# A nanobody against a SnoaL-like domain

A proline sits in an exposed loop of the target, a SnoaL-like domain-containing protein from Actinomycetospora. Beside it run two helices rich in alanine and glycine, whose small size leaves the backbone accessible. The binder modelled against this surface is a nanobody of 116 residues. Every structure and binding outcome here comes from a computational prediction, and none from an experiment.

Target sequence: MSSSEAVAVARRLYEGFAARDTAAIGAMLHPEVRVYQAGDLPWAGTYEGPAGVGEFLRALLGHVDPRVEIVDLFAAGDAVVQIGRSRGKALATGRPFDASEVHVLRIRDGLVARFEAFVDVAAFRRALS

Starting nanobody: EVKLVESGGGLVQPGGSLRLSCAASGSSSYIFRMGWYRQTPGKQRDLVADILSDGRTNYGDSVKGRFTISRDNTKNTVYLQMNSLKPEDTAVYYCYGIKLLSAAYWGQGTQVTVSS

A model of the two together, with the target as the first chain:
């Protein structure tokens, strides 16, 4: 798979997330997909398989209503890197957040096999408090 | 409870063909994604092919052009036509199915052996 094809897969994933389109997201997932969210957050940790992605989305969207702004999206070796911002409000408090973020994705067989998220944890924690 | 039943495995000579099938029962709705993984002893499982309920397909690189996946949504059944088989294709082939964002359901596996 070419670098441009891998970036295109990643872009479609972000489009699916922005639309909250679970069928579009699900169609792009490798059966052995793994999600990792770094940091001391209620949706942190490792999530295995398509069911794990469902758990991750429920945990995330149960606490915050984030919108991802992609600043840059590019291939780096066998990874696709997203640099951007996550903006929105915490559901319980109504407080806004505007957090820098980096995502590292791995694409296998045209499907998202790995998604690792690294964020400005303090920005989220201020909103959740 | 979704149950997956494979059939069609066996022994075949190099260059030969086999057709696997896998029927899903116990689901009130279409299985969103159905397909096949294969595993040789001591190695990681490889994606062979899968197919979505809308007909979109995905193939592992080692089988592109030789294997064809198809499905019959009315029977919740997936088929794998394996042509131009090579000794490297020898493995246990596991049918799997995934409802949207769910745990995977797995069959018991069927042995495919490609040997002279």
């Amino acid at each position: 798979m070419s670098s441009s094809e891998a970036v295109a897969v990643a872009r479609r994933l972000y489009e699916g997330f922005a639309a909250r389109d679970t069928a579009a997201i699900g169609a792009m997932l490798h059966p052995e997909v793994r999600v990792y969210q770094a940091g001391d957050l209620p949706w942190a940790g490792t999530y295995e398989g398509p069911a794990g992605v469902g758990e991750f989305l429920r945990a995330l969207l149960g606490h915050v209503d984030p919108r991802v702004e992609i600043v840059d999206l590019f291939a780096a070796g066998d990874a696709v890197v997203q640099i951007g911002r996550s903006r929105g409000k915490a559901l319980a408090t109504g407080r806004p957040f505007d957090a820098s973020e980096v995502h590292v994705l791995r694409i296998r067989d045209g499907l998202v096999a790995r998604f690792e998220a690294f964020v400005d944890v303090a920005a989220f924690r201020r909103a959740l408090s | 409870e979704v149950k997956l039943v494979e059939s069609g495995g066996g022994l075949v000579q190099p260059g030969g063909s086999l057709r696997l099938s896998c029927a899903a029962s116990g689901s009130s709705s279409y299985i969103f994604r159905m397909g096949w993984y294969r595993q040789t002893p001591g190695k990681q499982r490889d994606l062979v092919a899968d197919i979505l309920s809308d007909g979109r397909t995905n193939y592992g690189d080692s089988v592109k052009g030789r294997f064809t996946i198809s499905r019959d949504n009315t029977k919740n059944t997936v088929y794998l036509q394996m042509n131009s088989l090579k000794p490297e294709d020898t493995a246990v082939y596991y049918c799997y199915g995934i409802k949207l964002l769910s745990a995977a359901y797995w069959g018991q596996g069927t042995q495919v052996t490609v040997s002279s």

Numbering runs sequentially along each chain and follows no antibody scheme. Residues belong to the binder unless marked as the target's. Each mutant is made from, and compared with, the parent sequence, meaning the best design up to that point.

## Facing the target's loops

The first mutation is N58Y, in CDR2. The asparagine hydrogen-bonds to the backbone of target D109 and rests against target D109 and L111. The mutant's predicted affinity is lower than that of the parent sequence. It has no reliable placement on the target, so its contacts cannot be read. A rigid aromatic ring may fit poorly where the small amide lies, and N58 stays.

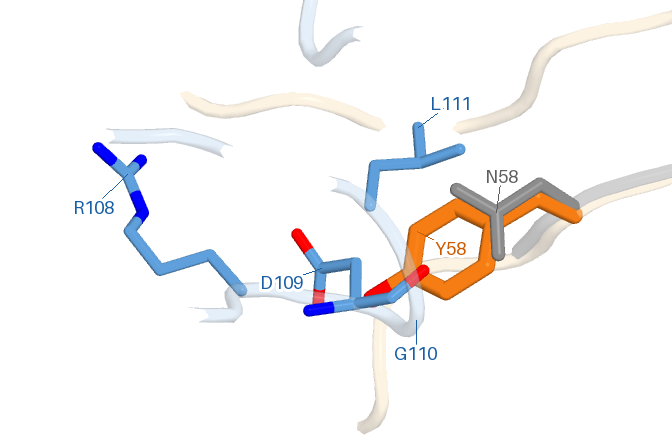
N58Y laid onto the parent's pose near target D109 and L111, with the old side chain gray, the new one orange and target residues blue. The close-ups each come from a single predicted structure, whose polar contacts are dashed; some don't hold up in repeat predictions, and the text doesn't count them.

Y96L changes a CDR3 tyrosine that lies against the loop proline, target P31. The Y96L form is predicted to grip the target far more tightly, and it becomes the parent sequence. Leucine keeps the proline contact, while F32 gains target A23, R33 settles against target A27 and L101 reaches target V53. Contacts of Y37 with target E32 and N58 with target L111 lapse, and D61 no longer sits near the like charge of target D109. The smaller side chain probably lets the nanobody seat itself closer to the helices.

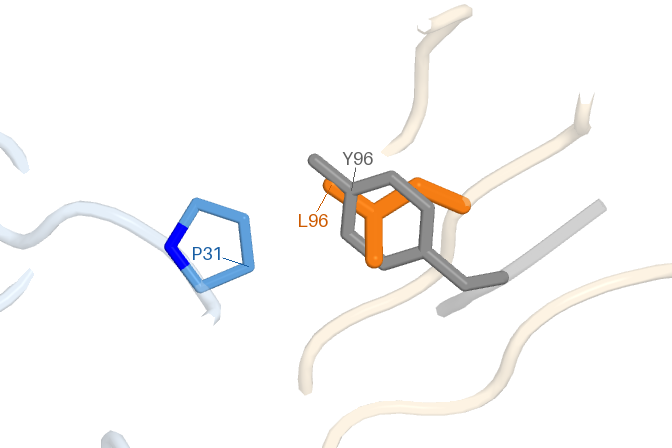
Y96L beside target P31.

## Along the two helices

S102W replaces a CDR3 serine whose backbone hydrogen-bonds to that of target A51. If this mutation is made, the parent sequence is expected to remain much the better binder. No dependable bound arrangement emerges. The indole is plausibly too bulky for a place where the two main chains meet.

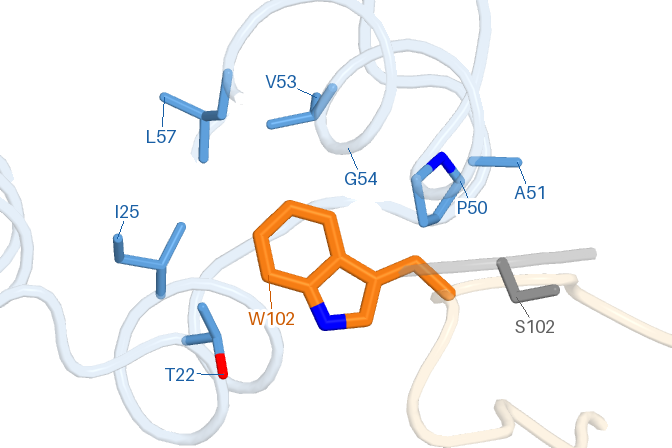
S102W with target P50, A51 and G54 among its surroundings.

S102T gives the same serine, the backbone partner of target A51, an extra methyl group. Predicted binding after S102T is about on par with that of the parent sequence, which is retained. Threonine loses the hydrogen bond and only grazes target P50 and A51. R33 also packs less against target A27, but A104 gains target P50, which may offset these losses.

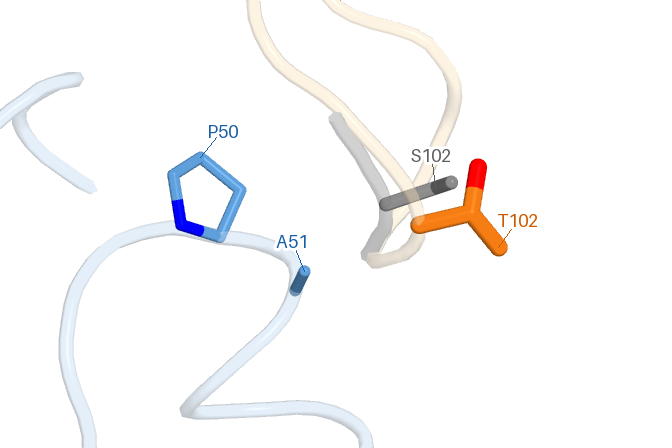
S102T next to target P50 and A51.

In CDR1, F32T removes a ring that covers target A23, G26 and A27. The mutant's computed affinity is far below that of the parent sequence, and its position on the target is uncertain. Alanine and glycine make a flat patch of helix that an aromatic ring can lie across, and threonine is probably too short to span it.

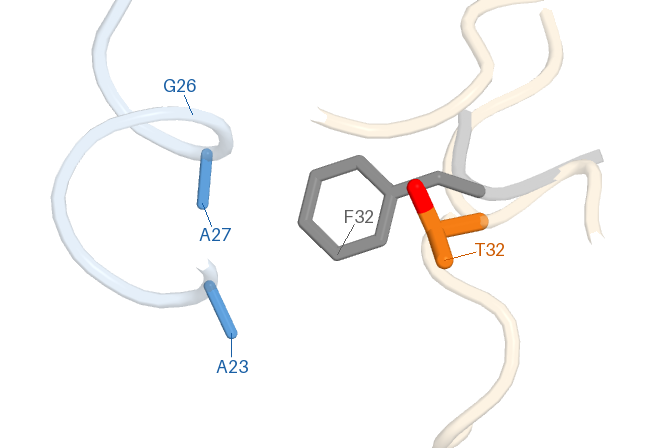
F32T at target A23, G26 and A27.

L52P/L100P/L101M alters three leucines. L52 in CDR2 brushes target A27, while in CDR3 L100 meets target A23 and L101 meets target T22 and V53. This form is predicted to hold the target far less tightly, and it finds no settled placement. The prolines could distort their loops, although the loss cannot be assigned to any one mutation.

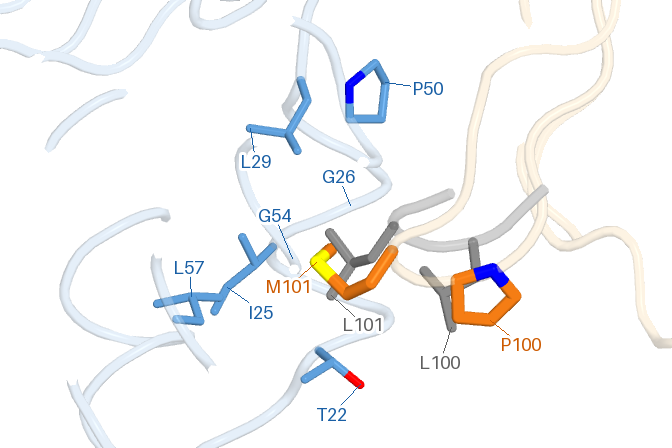
L100P and L101M near target T22, G26 and G54.

R33K exchanges one positive side chain for another in CDR1, where arginine hydrogen-bonds to the backbone of target G26, A27 and L29. With lysine in place, the parent sequence is expected to be roughly matched as a binder. Lysine keeps the bonds to target A27 and L29, along with the packing on that alanine. Either donor seems able to serve the carbonyls at this helix end, and R33 stays.

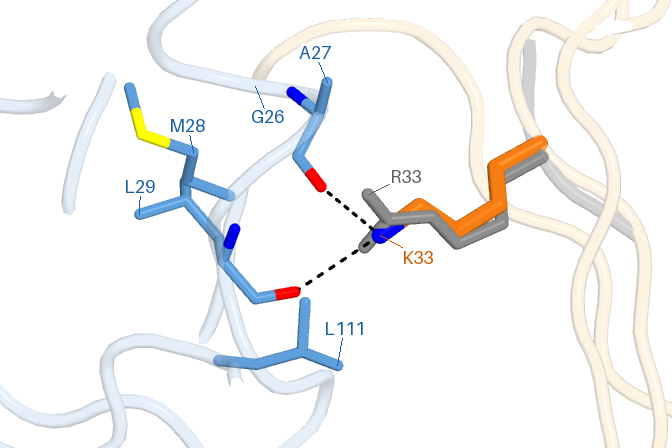
R33K beside target G26, A27 and L29.

L52K/L96F/L101A changes the leucines that touch target A27 (lightly), target P31, and target T22 and V53, respectively. Modelled binding after these mutations is far worse than that of the parent sequence, with no trustworthy complex to inspect. Restoring a ring at 96 and shortening 101 are both plausible causes, but neither is separated from the new charge at 52.

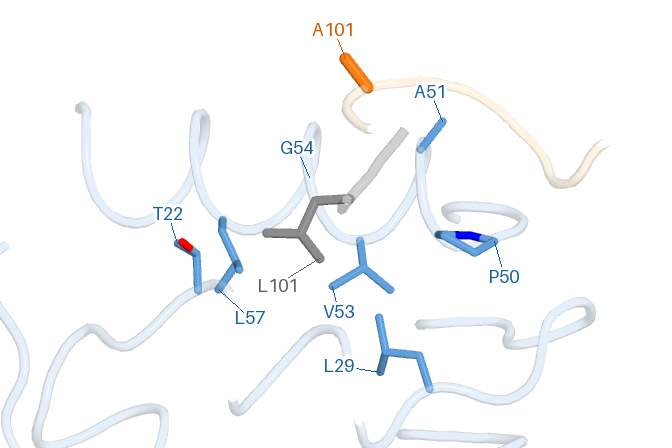
L101A laid onto the parent's pose near target T22, V53 and G54.

F32I puts a branched aliphatic group in place of the ring over target A23, G26 and A27. The mutant's affinity, as predicted, is far lower than that of the parent sequence. Its docking is unresolved, but the result suggests that hydrophobicity alone does not satisfy this patch.

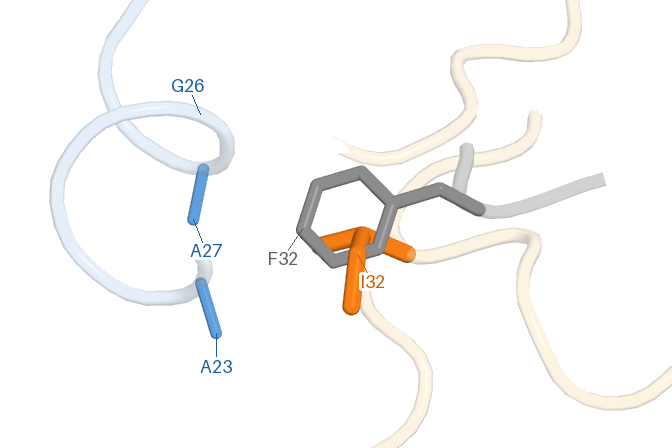
F32I at target A23, G26 and A27.

S102L places a larger, nonpolar side chain on the residue that pairs with the backbone of target A51. The S102L form is computed to grip the target far less tightly. The hydrogen bond survives, so the contacts do not explain the loss. Taken with tryptophan, leucine suggests that bulk is unwelcome here.

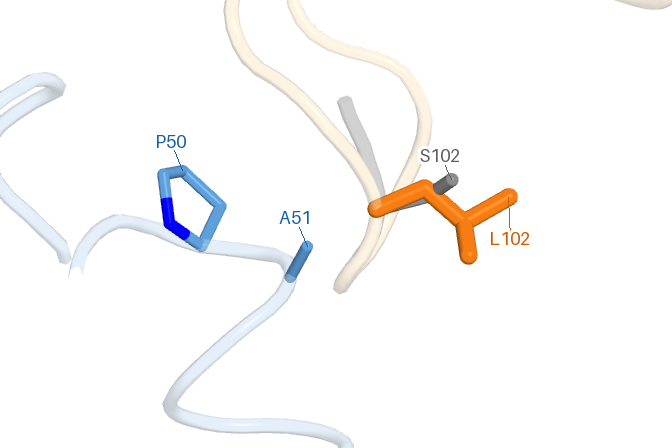
S102L next to target P50 and A51.

L101S replaces the leucine lying against target T22 and V53 with a small polar residue. Should it be adopted, the parent sequence is predicted to be the better binder by a wide margin. The mutant has no well-defined position, probably because serine gives up nonpolar packing that bridges the two helices.

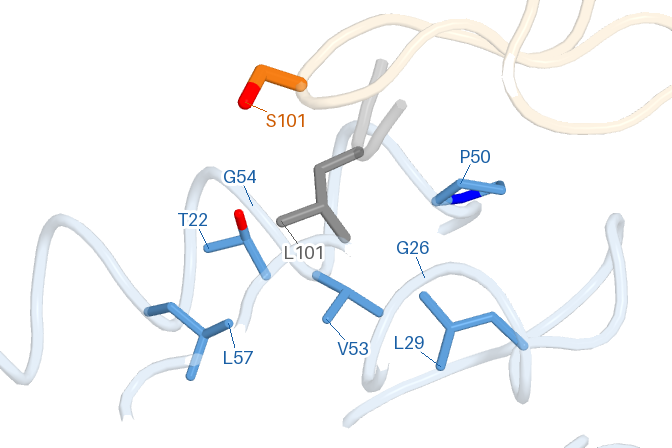
L101S among target T22, V53, G54 and L57.

## Across the three binding loops

I31L/N58R/A103P changes one residue in each CDR. In the parent sequence, neither I31 nor N58 now has a steady target contact, and A103 only skims target A51. Predicted binding after these mutations is better, and all three are carried forward.

R58 hydrogen-bonds to the backbone of target A27 and leans on target L111, P103 presses against target A51, and L31 still has no steady partner. L101 adds target G54 and A104 meets target P31, while R33 lets go of target A27 and I98 of target P31. The reach of arginine or the stiffness of proline may help, but this mutant does not separate them.

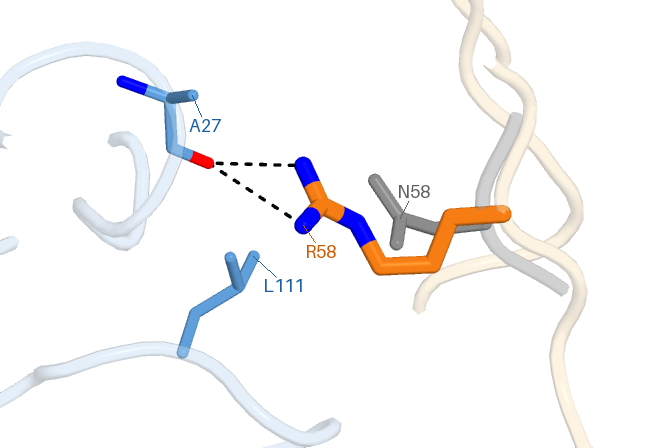
N58R with target A27 and L111.

F32L substitutes leucine for the ring that still covers target A23, G26 and A27. Compared with the new parent sequence, the mutant has far lower predicted affinity and no convincing placement. Threonine, isoleucine and leucine all fare alike, which points to a need for the broad, flat face of phenylalanine.

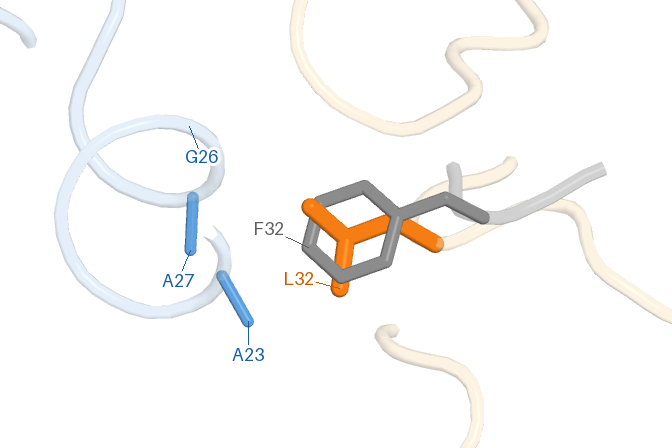
F32L at target A23, G26 and A27.

R33L/I98V/L100F changes the arginine bonded to the backbone of target L29, the CDR3 isoleucine on target P50, and the leucine on target T22 and A23. This form is expected to grip far less tightly, and its bound geometry is uncertain. Leucine cannot supply the arginine's hydrogen bond, a likely cost, though the smaller residue at 98 and the larger one at 100 may also matter.

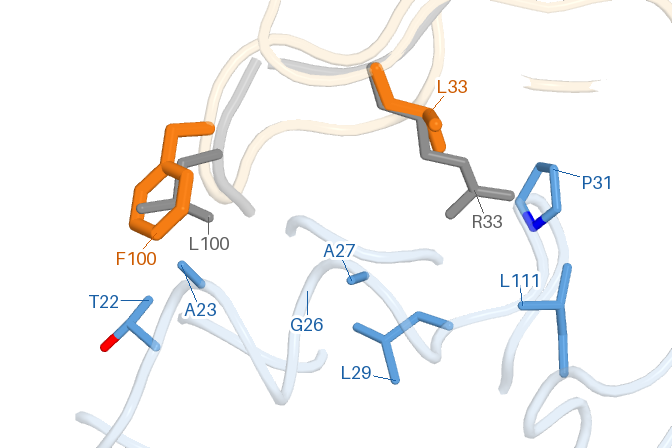
R33L and L100F laid onto the parent's pose near target T22, A23 and L29.

## The tip of CDR3

S102G removes the side chain from the serine whose backbone bonds to target A51. With this mutation, the parent sequence is predicted to be outperformed, and the mutant takes its place. The hydrogen bond persists and I98 regains target P31. Packing loosens between L100 and target T22, P103 and target A51, and A104 and target P31. Glycine may let the loop turn against the helix with less strain.

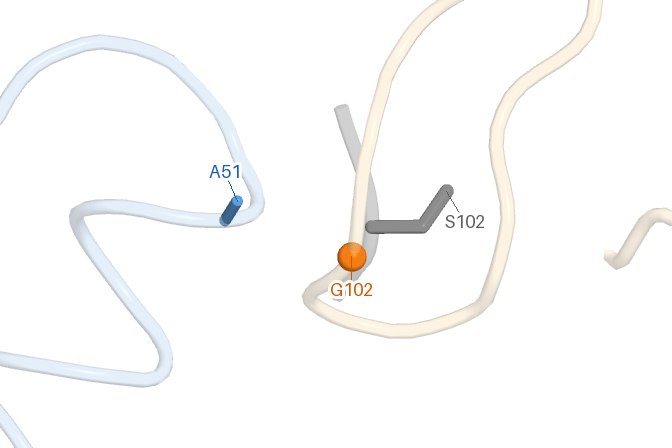
S102G beside target A51.

G102D adds a carboxylate to this glycine, the partner of target A51. Computed binding after G102D is far worse than that of the parent sequence. The backbone bond remains, R33 bonds to target G26, R58 packs against target L111 and P103 against target A51, while I98 loses target P31. These contacts hardly account for the drop. Lost flexibility, or the cost of drawing a charge out of water, might do so.

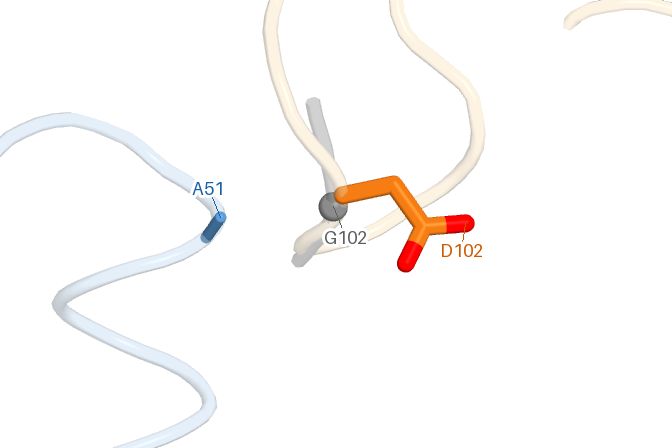
G102D beside target A51.

L101F enlarges the leucine that sits against target T22, V53 and G54. The mutant's modelled affinity is lower than that of the parent sequence. Yet the ring keeps those partners and adds target I25, G26, L29 and L57. Wider contact need not mean better fit: phenylalanine may crowd a groove that serine underfills and leucine suits.

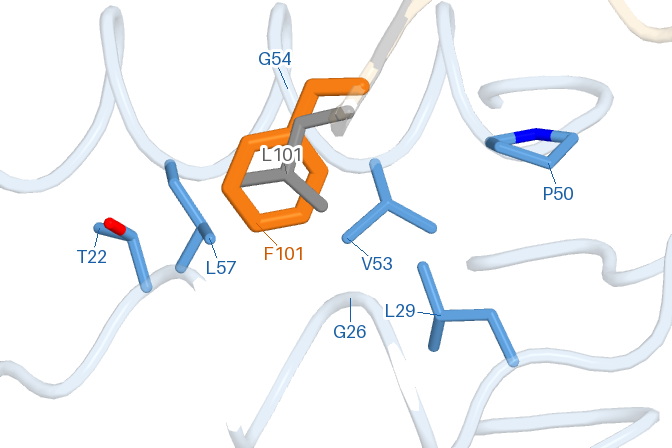
L101F among target T22, G26, L29, V53, G54 and L57.

P103A restores alanine where the proline now makes only glancing contact with target A51. The P103A form is predicted to grip about as tightly, and the parent sequence is kept. Alanine touches target A51 just as lightly. Proline thus seems dispensable, at least beside G102, which hints that R58 matters more in the earlier triple mutant.

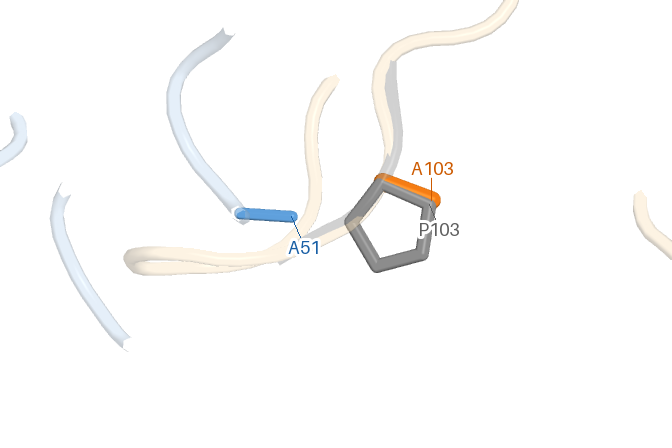
P103A beside target A51.

## The whole interface

The best design carries I31L/N58R/Y96L/S102G/A103P. It is predicted to bind far better than the starting nanobody, and its interface is modelled with confidence.

Final nanobody: EVKLVESGGGLVQPGGSLRLSCAASGSSSYLFRMGWYRQTPGKQRDLVADILSDGRTRYGDSVKGRFTISRDNTKNTVYLQMNSLKPEDTAVYYCLGIKLLGPAYWGQGTQVTVSS

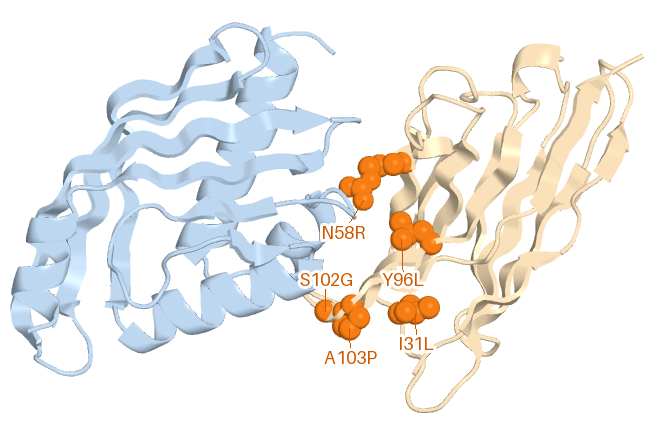
The final complex, with the target pale blue, the binder pale orange and side chains that differ from the start as orange spheres.

On the target's helices, the predictions favor closely fitted nonpolar groups: phenylalanine at 32 across target A23, G26 and A27, and leucine at 101 against target T22, V53 and G54. At target P31 they favor leucine over tyrosine at 96, in a cluster with Y37, I98 and W106.

The exposed backbone around target A27 and L29 appears to suit long, positive hydrogen-bond donors, namely arginine or lysine at 33 and, less certainly, arginine at 58. In the framework, Q44, the R45 backbone and D46 engage target R108, and L47 rests on target D109, though no mutant tests these positions. Opposite target A51, glycine is preferred at 102, with serine and threonine behind it, while 103 accepts proline or alanine.

The predictions argue against bulk or negative charge at 102, smaller non-aromatic residues at 32, tyrosine at 58, and either a small polar residue or an aromatic ring at 101. They favor a binder that lies close to this target's backbone, with each side chain sized to the shallow surface beneath it.